# Substitutions at a nanobody interface with an EthD domain-containing protein

## The starting interface

The starting design is a 121-residue nanobody (VHH) that lies across the strands and adjoining loops of its target, an EthD domain-containing protein. All structures and binding effects described here are computed, and none has been measured.

Target sequence: MPLKLWISREEEAEIPNFKNHEEARKYFKERYGDAFQLSEPFKVDGEQVYSYMYIVDKEKFNEMQKYMEKHNTRLINAGDPETQGFMESYQSILIFEDGRLSITH

Starting design: QVQLQESGGGLVQAGGSLRLSCTYSGQISFIFLLGWFRQAPGKERETVATILYSRGSTQYADAVKGRFTISRDNAKDTVYLEMNSLKPEDTAVYYCASLQPVSPFGFEWNWGQGTQVTVSS

Predicted starting complex, target first:
């Protein structure tokens, strides 16, 4: 099963500006399909913000979810050898209501 | 974790200028945004300016628009707040902060220790 790659900084530079969250969501959904999933909305300075995951390694991502359930945690302990590869299994994409975005690299 | 350290605060006359600096280190590749915040005595902490890490989009509080500029120097892992036309009501402790994921479902703010800005008439 082929692994996906993170969106590169070069690919990000080609992403257009969006006028709202829905336009940005649609762009990523069209390109990345079911690998692009909403994780948890939250607020920054009263503004609704949408956090998305671009899952590139489904098997490793599933291992991470089991780890978090086993240890009753929402945090990844980088010092635990069991967590090796967890944070690399997905890429975070943050999208604001006005369409601004930030992508982790 | 991201570690942040502010510098550049001080005493300045109304109408003057000051530039704050914040160096950040640690797991900085995961940062979503950086920001400057401030808290005056007896008031709640408030947003001053933010900059999105990957694309550089900025936002400002209404009270500082046109007077303050947030910027980032990628080579120095430093975010700045350039403050012009300072007013006594800008007097506060200024904090630098970062926001980043710590898992797919967990997010963390990290804060610097603050730098005092005092604007006298």
């Amino acid at each position: 099963m082929p692994l996906k790659l993170w969106i590169s900084r070069e690919e990000e530079a080609e992403i257009p500006n969006f006028k709202n969250h829905e336009e940005a969501r649609k762009y990523f959904k069209e390109r990345y399909g079911d690998a692009f999933q909403l994780s948890e909305p939250f607020k920054v300075d009263g503004e609704q913000v949408y956090s998305y995951m671009y899952i590139v390694d489904k098997e490793k991502f599933n291992e991470m979810q089991k780890y978090m359930e086993k240890h009753n945690t929402r945090l990844i302990n980088a010092g635990d050898p069991e967590t090796q590869g967890f944070m690399e299994s997905y890429q975070s994409i943050l999208i604001f209501e006005d369409g601004r975005l930030s992508i982790t690299h | 974790q991201v570690q942040l350290q502010e510098s550049g605060g001080g005493l300045v006359q109304a109408g003057g200028s000051l530039r704050l600096s914040c160096t950040y280190s640690g797991q900085i590749s995961f940062i979503f945004l950086l920001g400057w915040f401030r808290q005056a005595p007896g008031k709640e902490r408030e947003t001053v300016a933010t900059i999105l890490y990957s694309r550089g989009s900025t936002q400002y509080a209404d009270a500082v628009k046109g007077r303050f500029t947030i910027s980032r120097d990628n080579a120095k892992d430093t975010v700045y707040l350039e403050m012009n036309s300072l007013k006594p009501e800008d007097t506060a402790v200024y904090y630098c902060a970062s926001l980043q994921p710590v898992s797919p479902f967990g997010f963390e703010w990290n804060w610097g220790q603050g730098t005092q800005v005092t604007v006298s008439s």

Numbering runs sequentially along each chain and follows no antibody scheme. In CDR1, binder F32 rests on the target strands around L94 and S102. CDR2 covers target F96, R100 and L101 and reaches the stretch from E12 to N17. CDR3 sets binder P104 among target M53, F61, M64, M68 and Y90, while binder L99, F107 and W109 cover the patch around target F42 and V44.

Each round makes one substitution in the incumbent, the best binder design so far.

## The CDR3 tip and CDR2

Round 1 makes S103D in CDR3, where the serine hydrogen-bonds to the backbone of target R74, touches I76 and bonds to Y90 through its own backbone. The modelled interaction gets much weaker. Aspartate keeps the I76 and Y90 contacts but loses the bond to R74, probably because a carboxylate cannot replace a hydroxyl as a hydrogen-bond donor.

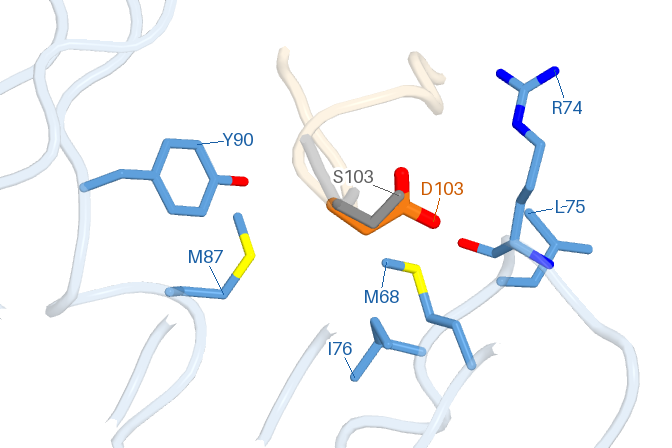
S103D is shown with the old side chain in gray, the new one in orange and target residues, including R74, I76 and Y90, in blue. Only one of the repeated predictions is pictured each time, with dashes for its possible hydrogen bonds; only those that persist from model to model count as bonds in the text.

Round 2 tests L52N in CDR2, replacing a leucine that lies against target F96, R100 and L101. The substitution is predicted to destabilize the complex greatly. Asparagine bonds to the backbone of target L101 and touches S102, while binder R55 trades its bonds to the target backbone for a salt bridge with E12. The new polar contacts apparently cannot make up for the lost nonpolar packing.

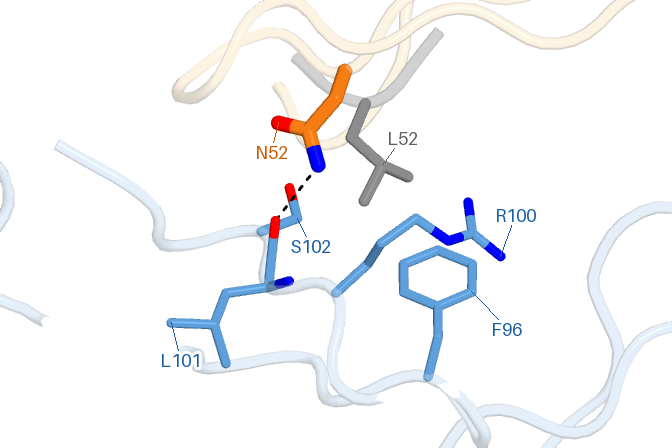
L52N is shown beside target F96, R100, L101 and S102.

In round 3, S103L replaces the serine hydroxyl that bonds to the backbone of target R74. The modelled interaction becomes far weaker. The binder cannot be placed reliably, so its new contacts are unknown. Taken with S103D, the result suggests that this site needs a small hydrogen-bond donor.

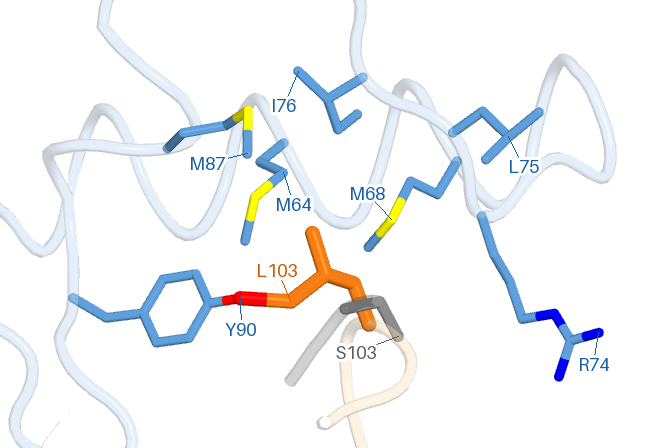
S103L is shown near target M68, R74, I76 and Y90.

Round 4 introduces Q59R in CDR2, where the glutamine lies along target R100 and hydrogen-bonds to it. Predicted stability is essentially unchanged, and the starting design remains the incumbent. Arginine forms a salt bridge with target E47 but also brings its positive charge close to R100, so attraction and repulsion may cancel.

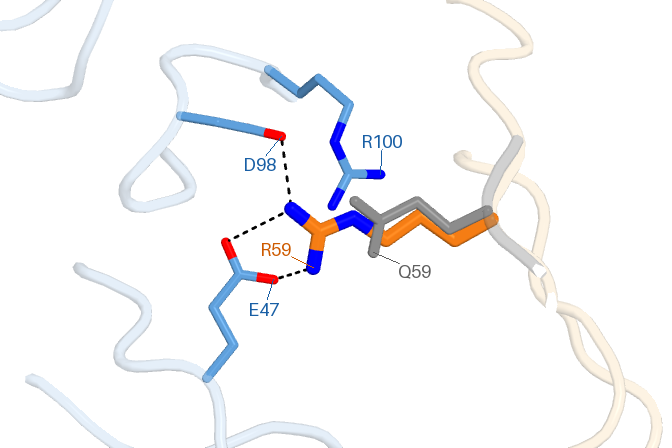
Q59R is shown with target E47, D98 and R100.

Round 5 makes R55F in CDR2. The arginine hydrogen-bonds to target N17 and to the backbone of E12, I15 and P16, and it leans against E12 and L101. A large destabilization is predicted. Phenylalanine preserves the packing but none of the hydrogen bonds, which points to the guanidinium group as the important part of this side chain.

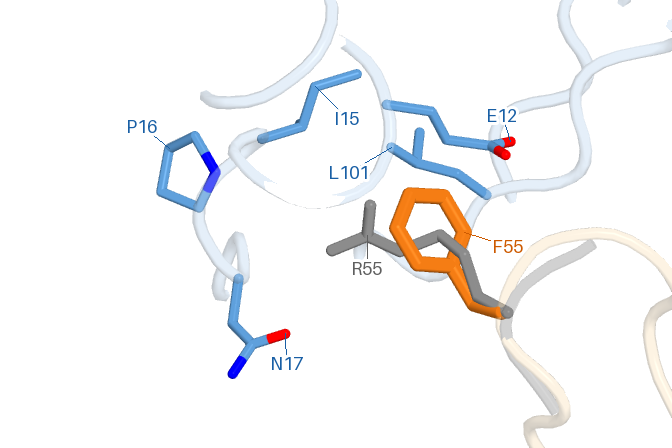
R55F is shown among target E12, I15, P16, N17 and L101.

## CDR3 and the target strands

In round 6, G106Y adds a side chain to a CDR3 position that only grazes target R74. The modelled interaction stays about as strong, and the substitution is not retained. Tyrosine lies against target R74 and L75, but contacts shift elsewhere, with binder F32 gaining target F42 and losing S92 and T104. These gains and losses may offset each other.

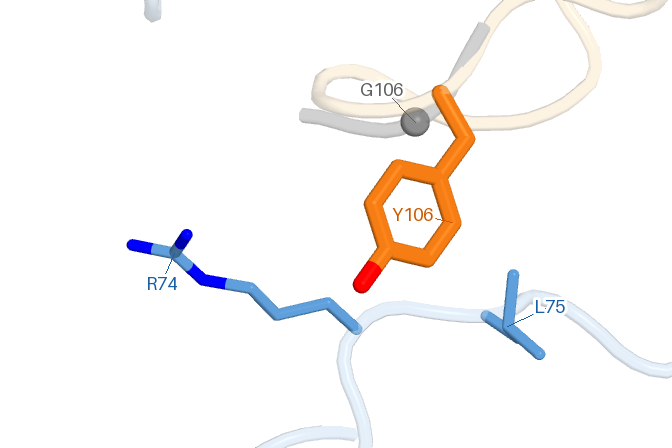
G106Y is shown next to target R74 and L75.

Round 7 tests L52G, removing the CDR2 side chain that covers target F96, R100 and L101. The modelled interaction weakens sharply. Glycine makes no lasting contact with the target. As with asparagine, the likely cost is lost nonpolar packing, and added backbone flexibility may contribute.

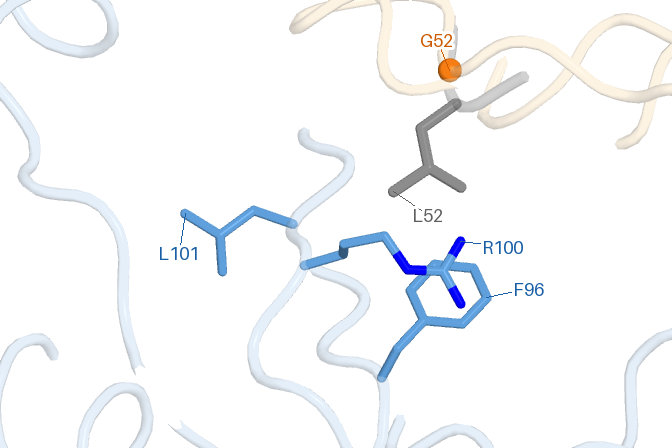
L52G is shown with target F96, R100 and L101.

Round 8 makes P101K at a CDR3 proline that touches target T104. This is predicted to destabilize the complex. Lysine hydrogen-bonds to target S51 and contacts S92, while binder R55 loses its bond to the backbone of target P16. Partly burying a charge and giving up proline's rigidity may cost more than the new bond returns.

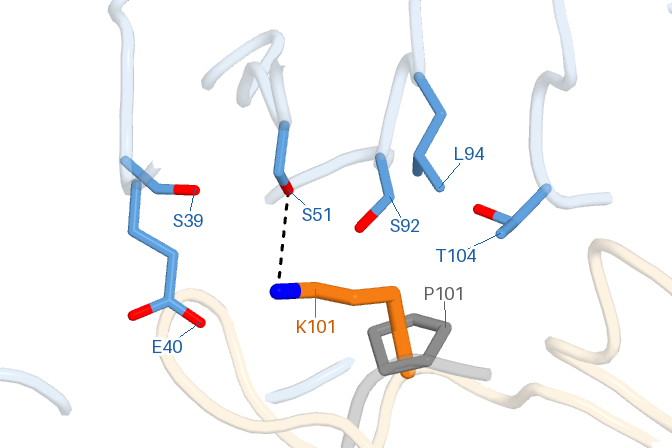
P101K is shown near target S51, S92 and T104.

In round 9, L99Y replaces the CDR3 leucine that rests on target F42. The modelled interaction gets much weaker. No dependable binding arrangement emerges, so contacts cannot explain the result, although the larger, more rigid ring may be hard to accommodate.

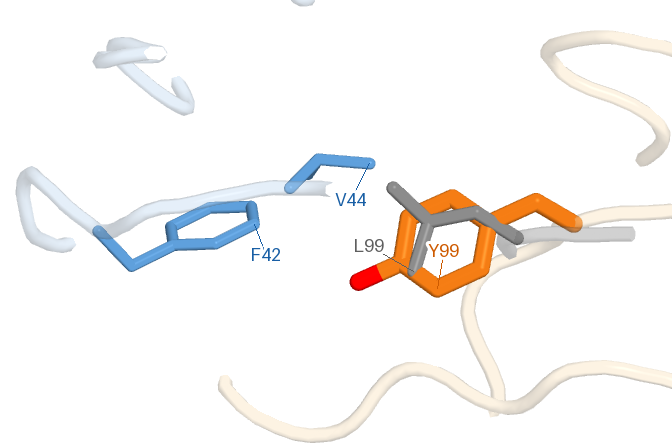
L99Y is shown beside target F42 and V44.

Round 10 tests P104I. The proline nestles among target M53, F61, M64, M68 and Y90, with its backbone bonded to S39. The substitution is predicted to destabilize the complex severely. Isoleucine keeps all these partners and neighboring contacts shift only modestly, so the contacts do not account for a loss this large. Proline may hold the CDR3 tip in a shape that fits the pocket.

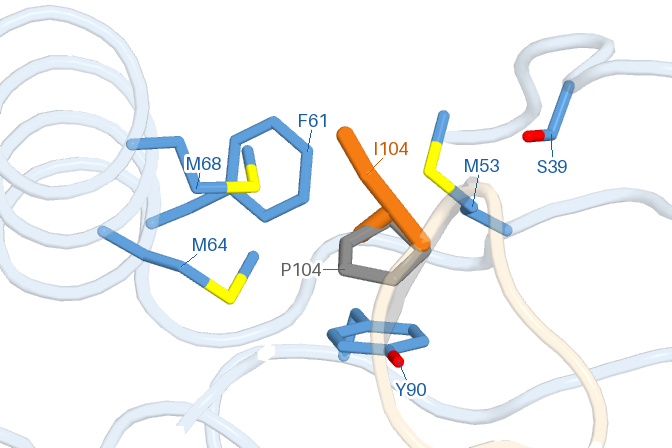
P104I is shown among target S39, M53, F61, M64, M68 and Y90.

## CDR1 and CDR2

Round 11 makes F32L in CDR1. The phenylalanine contacts target S92, L94, S102 and T104, and its backbone bonds to S102. The modelled interaction gets stronger, and this design becomes the incumbent. Leucine keeps those contacts and adds target I103, while binder P101 reaches target M87 and binder F107 reaches target L94. The smaller side chain probably lets the loops settle more closely onto the strands.

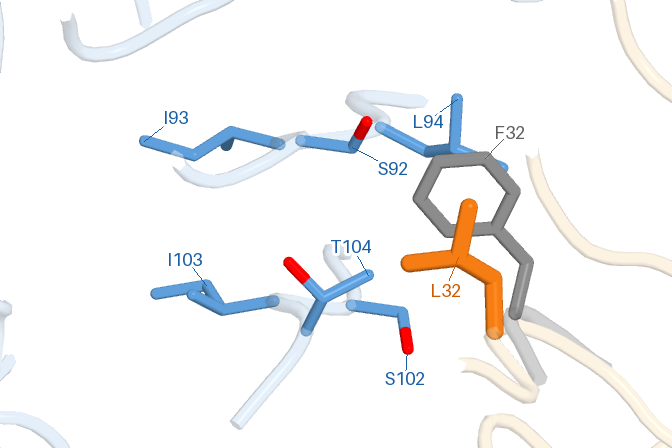
F32L is shown with target S92, L94, S102, I103 and T104.

Round 12 applies L52N to the new incumbent, in which the leucine touches target F96 and R100. The modelled interaction weakens. Asparagine again bonds to the backbone of target L101 and touches S102, and binder S57 loses contact with target R100. The loss in both backgrounds supports a need for nonpolar packing here.

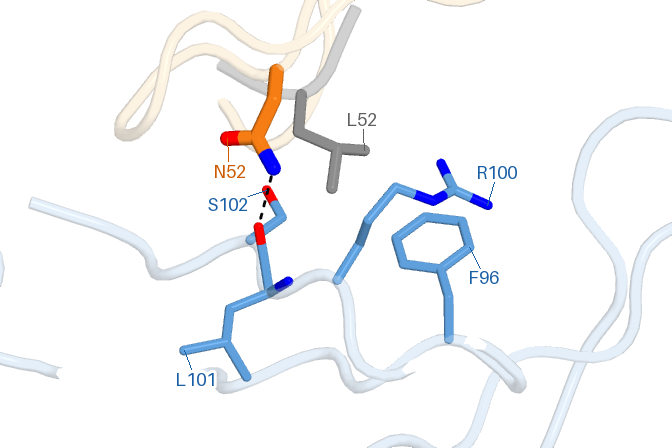
L52N is shown in the F32L background beside target F96, R100, L101 and S102.

In round 13, R55G removes the side chain that hydrogen-bonds to target E12, I15, P16 and N17. The change is predicted to destabilize the complex. Glycine only brushes E12, which presumably leaves CDR2 without its hold on this target loop.

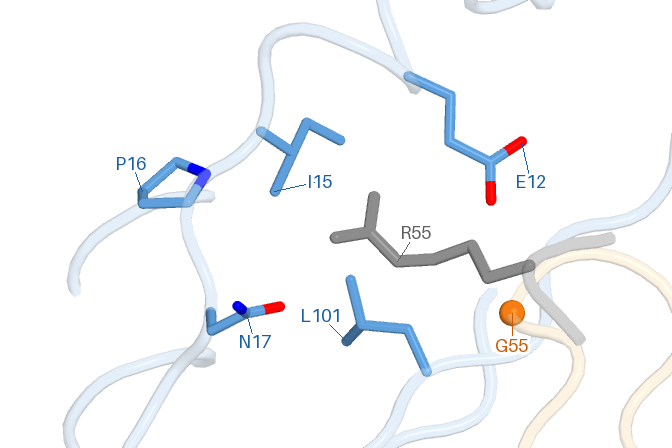
R55G is shown near target E12, I15, P16, N17 and L101.

Round 14 tests L33I at a CDR1 leucine that has only marginal contact with target F96. The substitution is predicted to stabilize the complex and joins F32L in the incumbent. Isoleucine lies against target V44 and L94, and binder P104 picks up contact with target M53. Since the two side chains are isomers, the gain probably comes from shape, with branching nearer the backbone directing nonpolar surface toward the target.

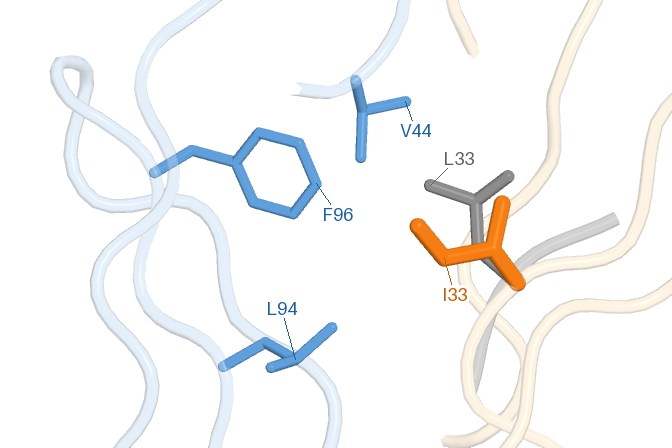
L33I is shown with target V44, L94 and F96.

## Contacts across the three CDRs

Round 15 makes F105L in CDR3. In the incumbent, the phenylalanine touches target M53 and M68, and its backbone bonds to R74. The modelled interaction strengthens, so F105L is carried forward with F32L/L33I. Leucine gives up M53, keeps M68 and the backbone bond, and packs against target E40 and R74. Binder S103 also gains target M68 and L75, suggesting that the loop tip sits more snugly without the ring.

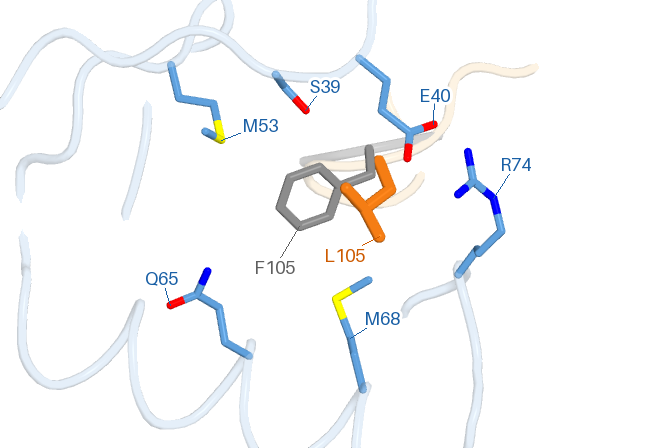
F105L is shown among target E40, M53, M68 and R74.

In round 16, L52F places an aromatic ring where leucine meets target F96 and R100. This is predicted to destabilize the complex. Phenylalanine keeps both partners and adds target L101 and S102, but binder I33 loses target L94 and binder S57 loses target R100. The extra bulk seems to gain local contact at the expense of its neighbors.

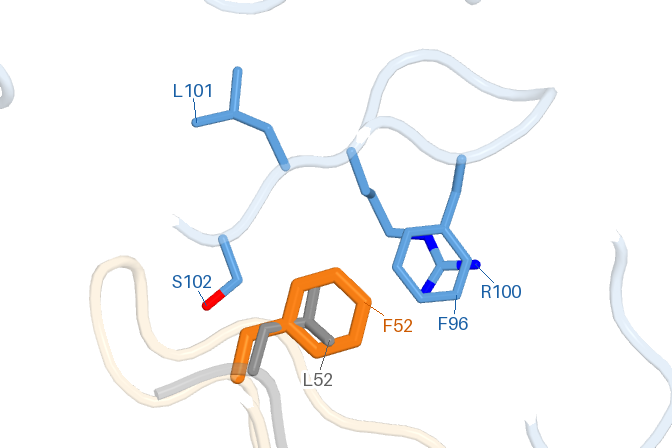
L52F is shown beside target F96, R100, L101 and S102.

Round 17 tests I33L, restoring the original residue where isoleucine contacts target V44 and L94. The modelled interaction gets weaker. Leucine merely skims V44 and F96 and no longer reaches L94. This agrees with round 14 and supports the inference that the position of the branch matters.

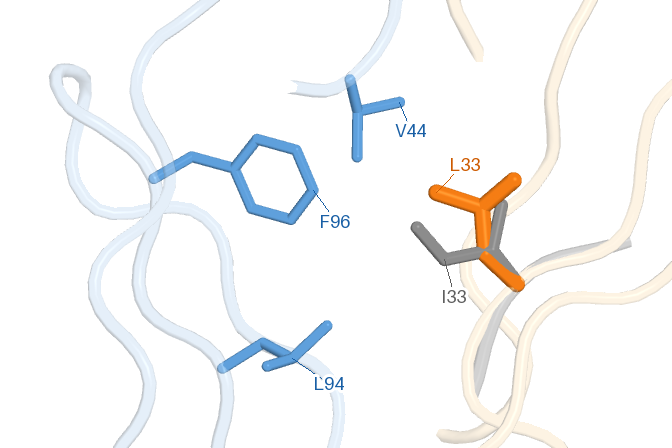
I33L is shown with target V44, L94 and F96.

Round 18 makes L99Y in the current incumbent, where the leucine still rests on target F42. Destabilization is predicted. Tyrosine contacts target F42 and V44, while binder I33 loses V44 and binder L105 loses target E40. The ring may crowd its neighbors, but competition with I33 cannot be the whole explanation, because L99Y was also unfavorable before that isoleucine was present.

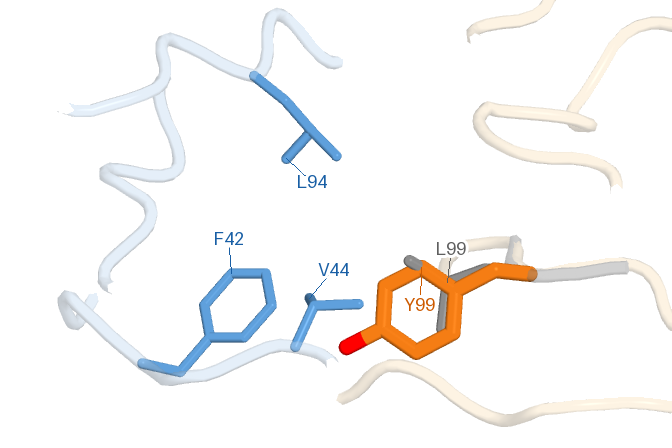
L99Y is shown near target F42, V44 and L94.

In round 19, R55Y replaces the arginine that bonds to target N17 and the backbone of E12, I15 and P16, and that lies against E12, I15 and L101. The modelled interaction becomes weaker. Tyrosine touches E12 and L101 without forming hydrogen bonds, and binder S54 and S57 lose packing against target I103 and R100, respectively. A phenolic hydroxyl appears unable to replace arginine's spread of donors.

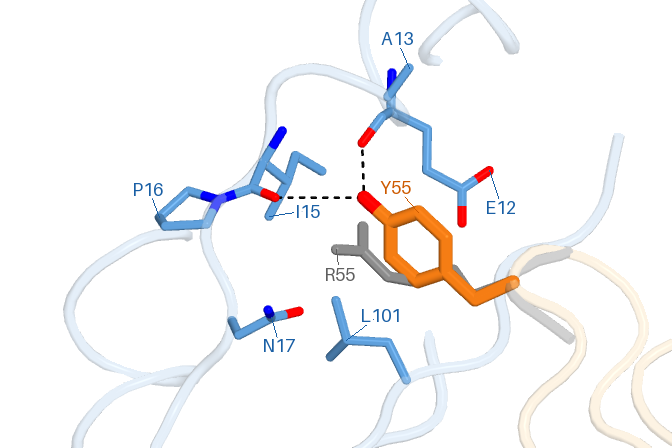
R55Y is shown among target E12, I15, P16, N17 and L101.

## The whole interface

The best design carries F32L/L33I/F105L. Its modelled interaction is much stronger than that of the starting design, and its interface is predicted with confidence.

Final design: QVQLQESGGGLVQAGGSLRLSCTYSGQISFILILGWFRQAPGKERETVATILYSRGSTQYADAVKGRFTISRDNAKDTVYLEMNSLKPEDTAVYYCASLQPVSPLGFEWNWGQGTQVTVSS

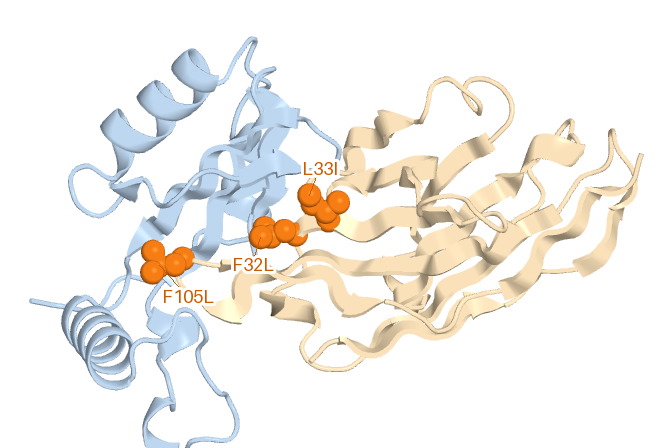
The whole final complex is shown with the target in pale blue, the binder in pale orange and the F32L/L33I/F105L side chains as orange spheres.

The predictions favor medium-sized aliphatic side chains against this target's strands. On the binder, that means leucine at 32 over target L94 and S102 to T104, isoleucine at 33 against target V44 and L94, leucine at 52 on target F96 and R100, and leucine at 99 on target F42. At the CDR3 tip, they favor proline at 104 in the pocket of methionines and aromatic rings, followed by leucine at 105 beside target M68 and R74.

They also favor keeping the binder's side-chain hydrogen bonds to the target backbone. Serine at 103 bonds to target R74, and arginine at 55 bonds to target E12, I15 and P16. Binder positions 59 and 106 appear more tolerant, though only one substitution was tested at each.

The choices to avoid, according to the predictions, are aromatic rings in place of the binder's leucines at 32, 52, 99 and 105, leucine at 33, and asparagine or glycine at 52. Every tested replacement of binder R55, P101, S103 or P104 is also disfavored. A bulkier side chain can touch more of this target and still weaken the modelled interaction, so each substitution is best judged together with its effect on neighboring contacts.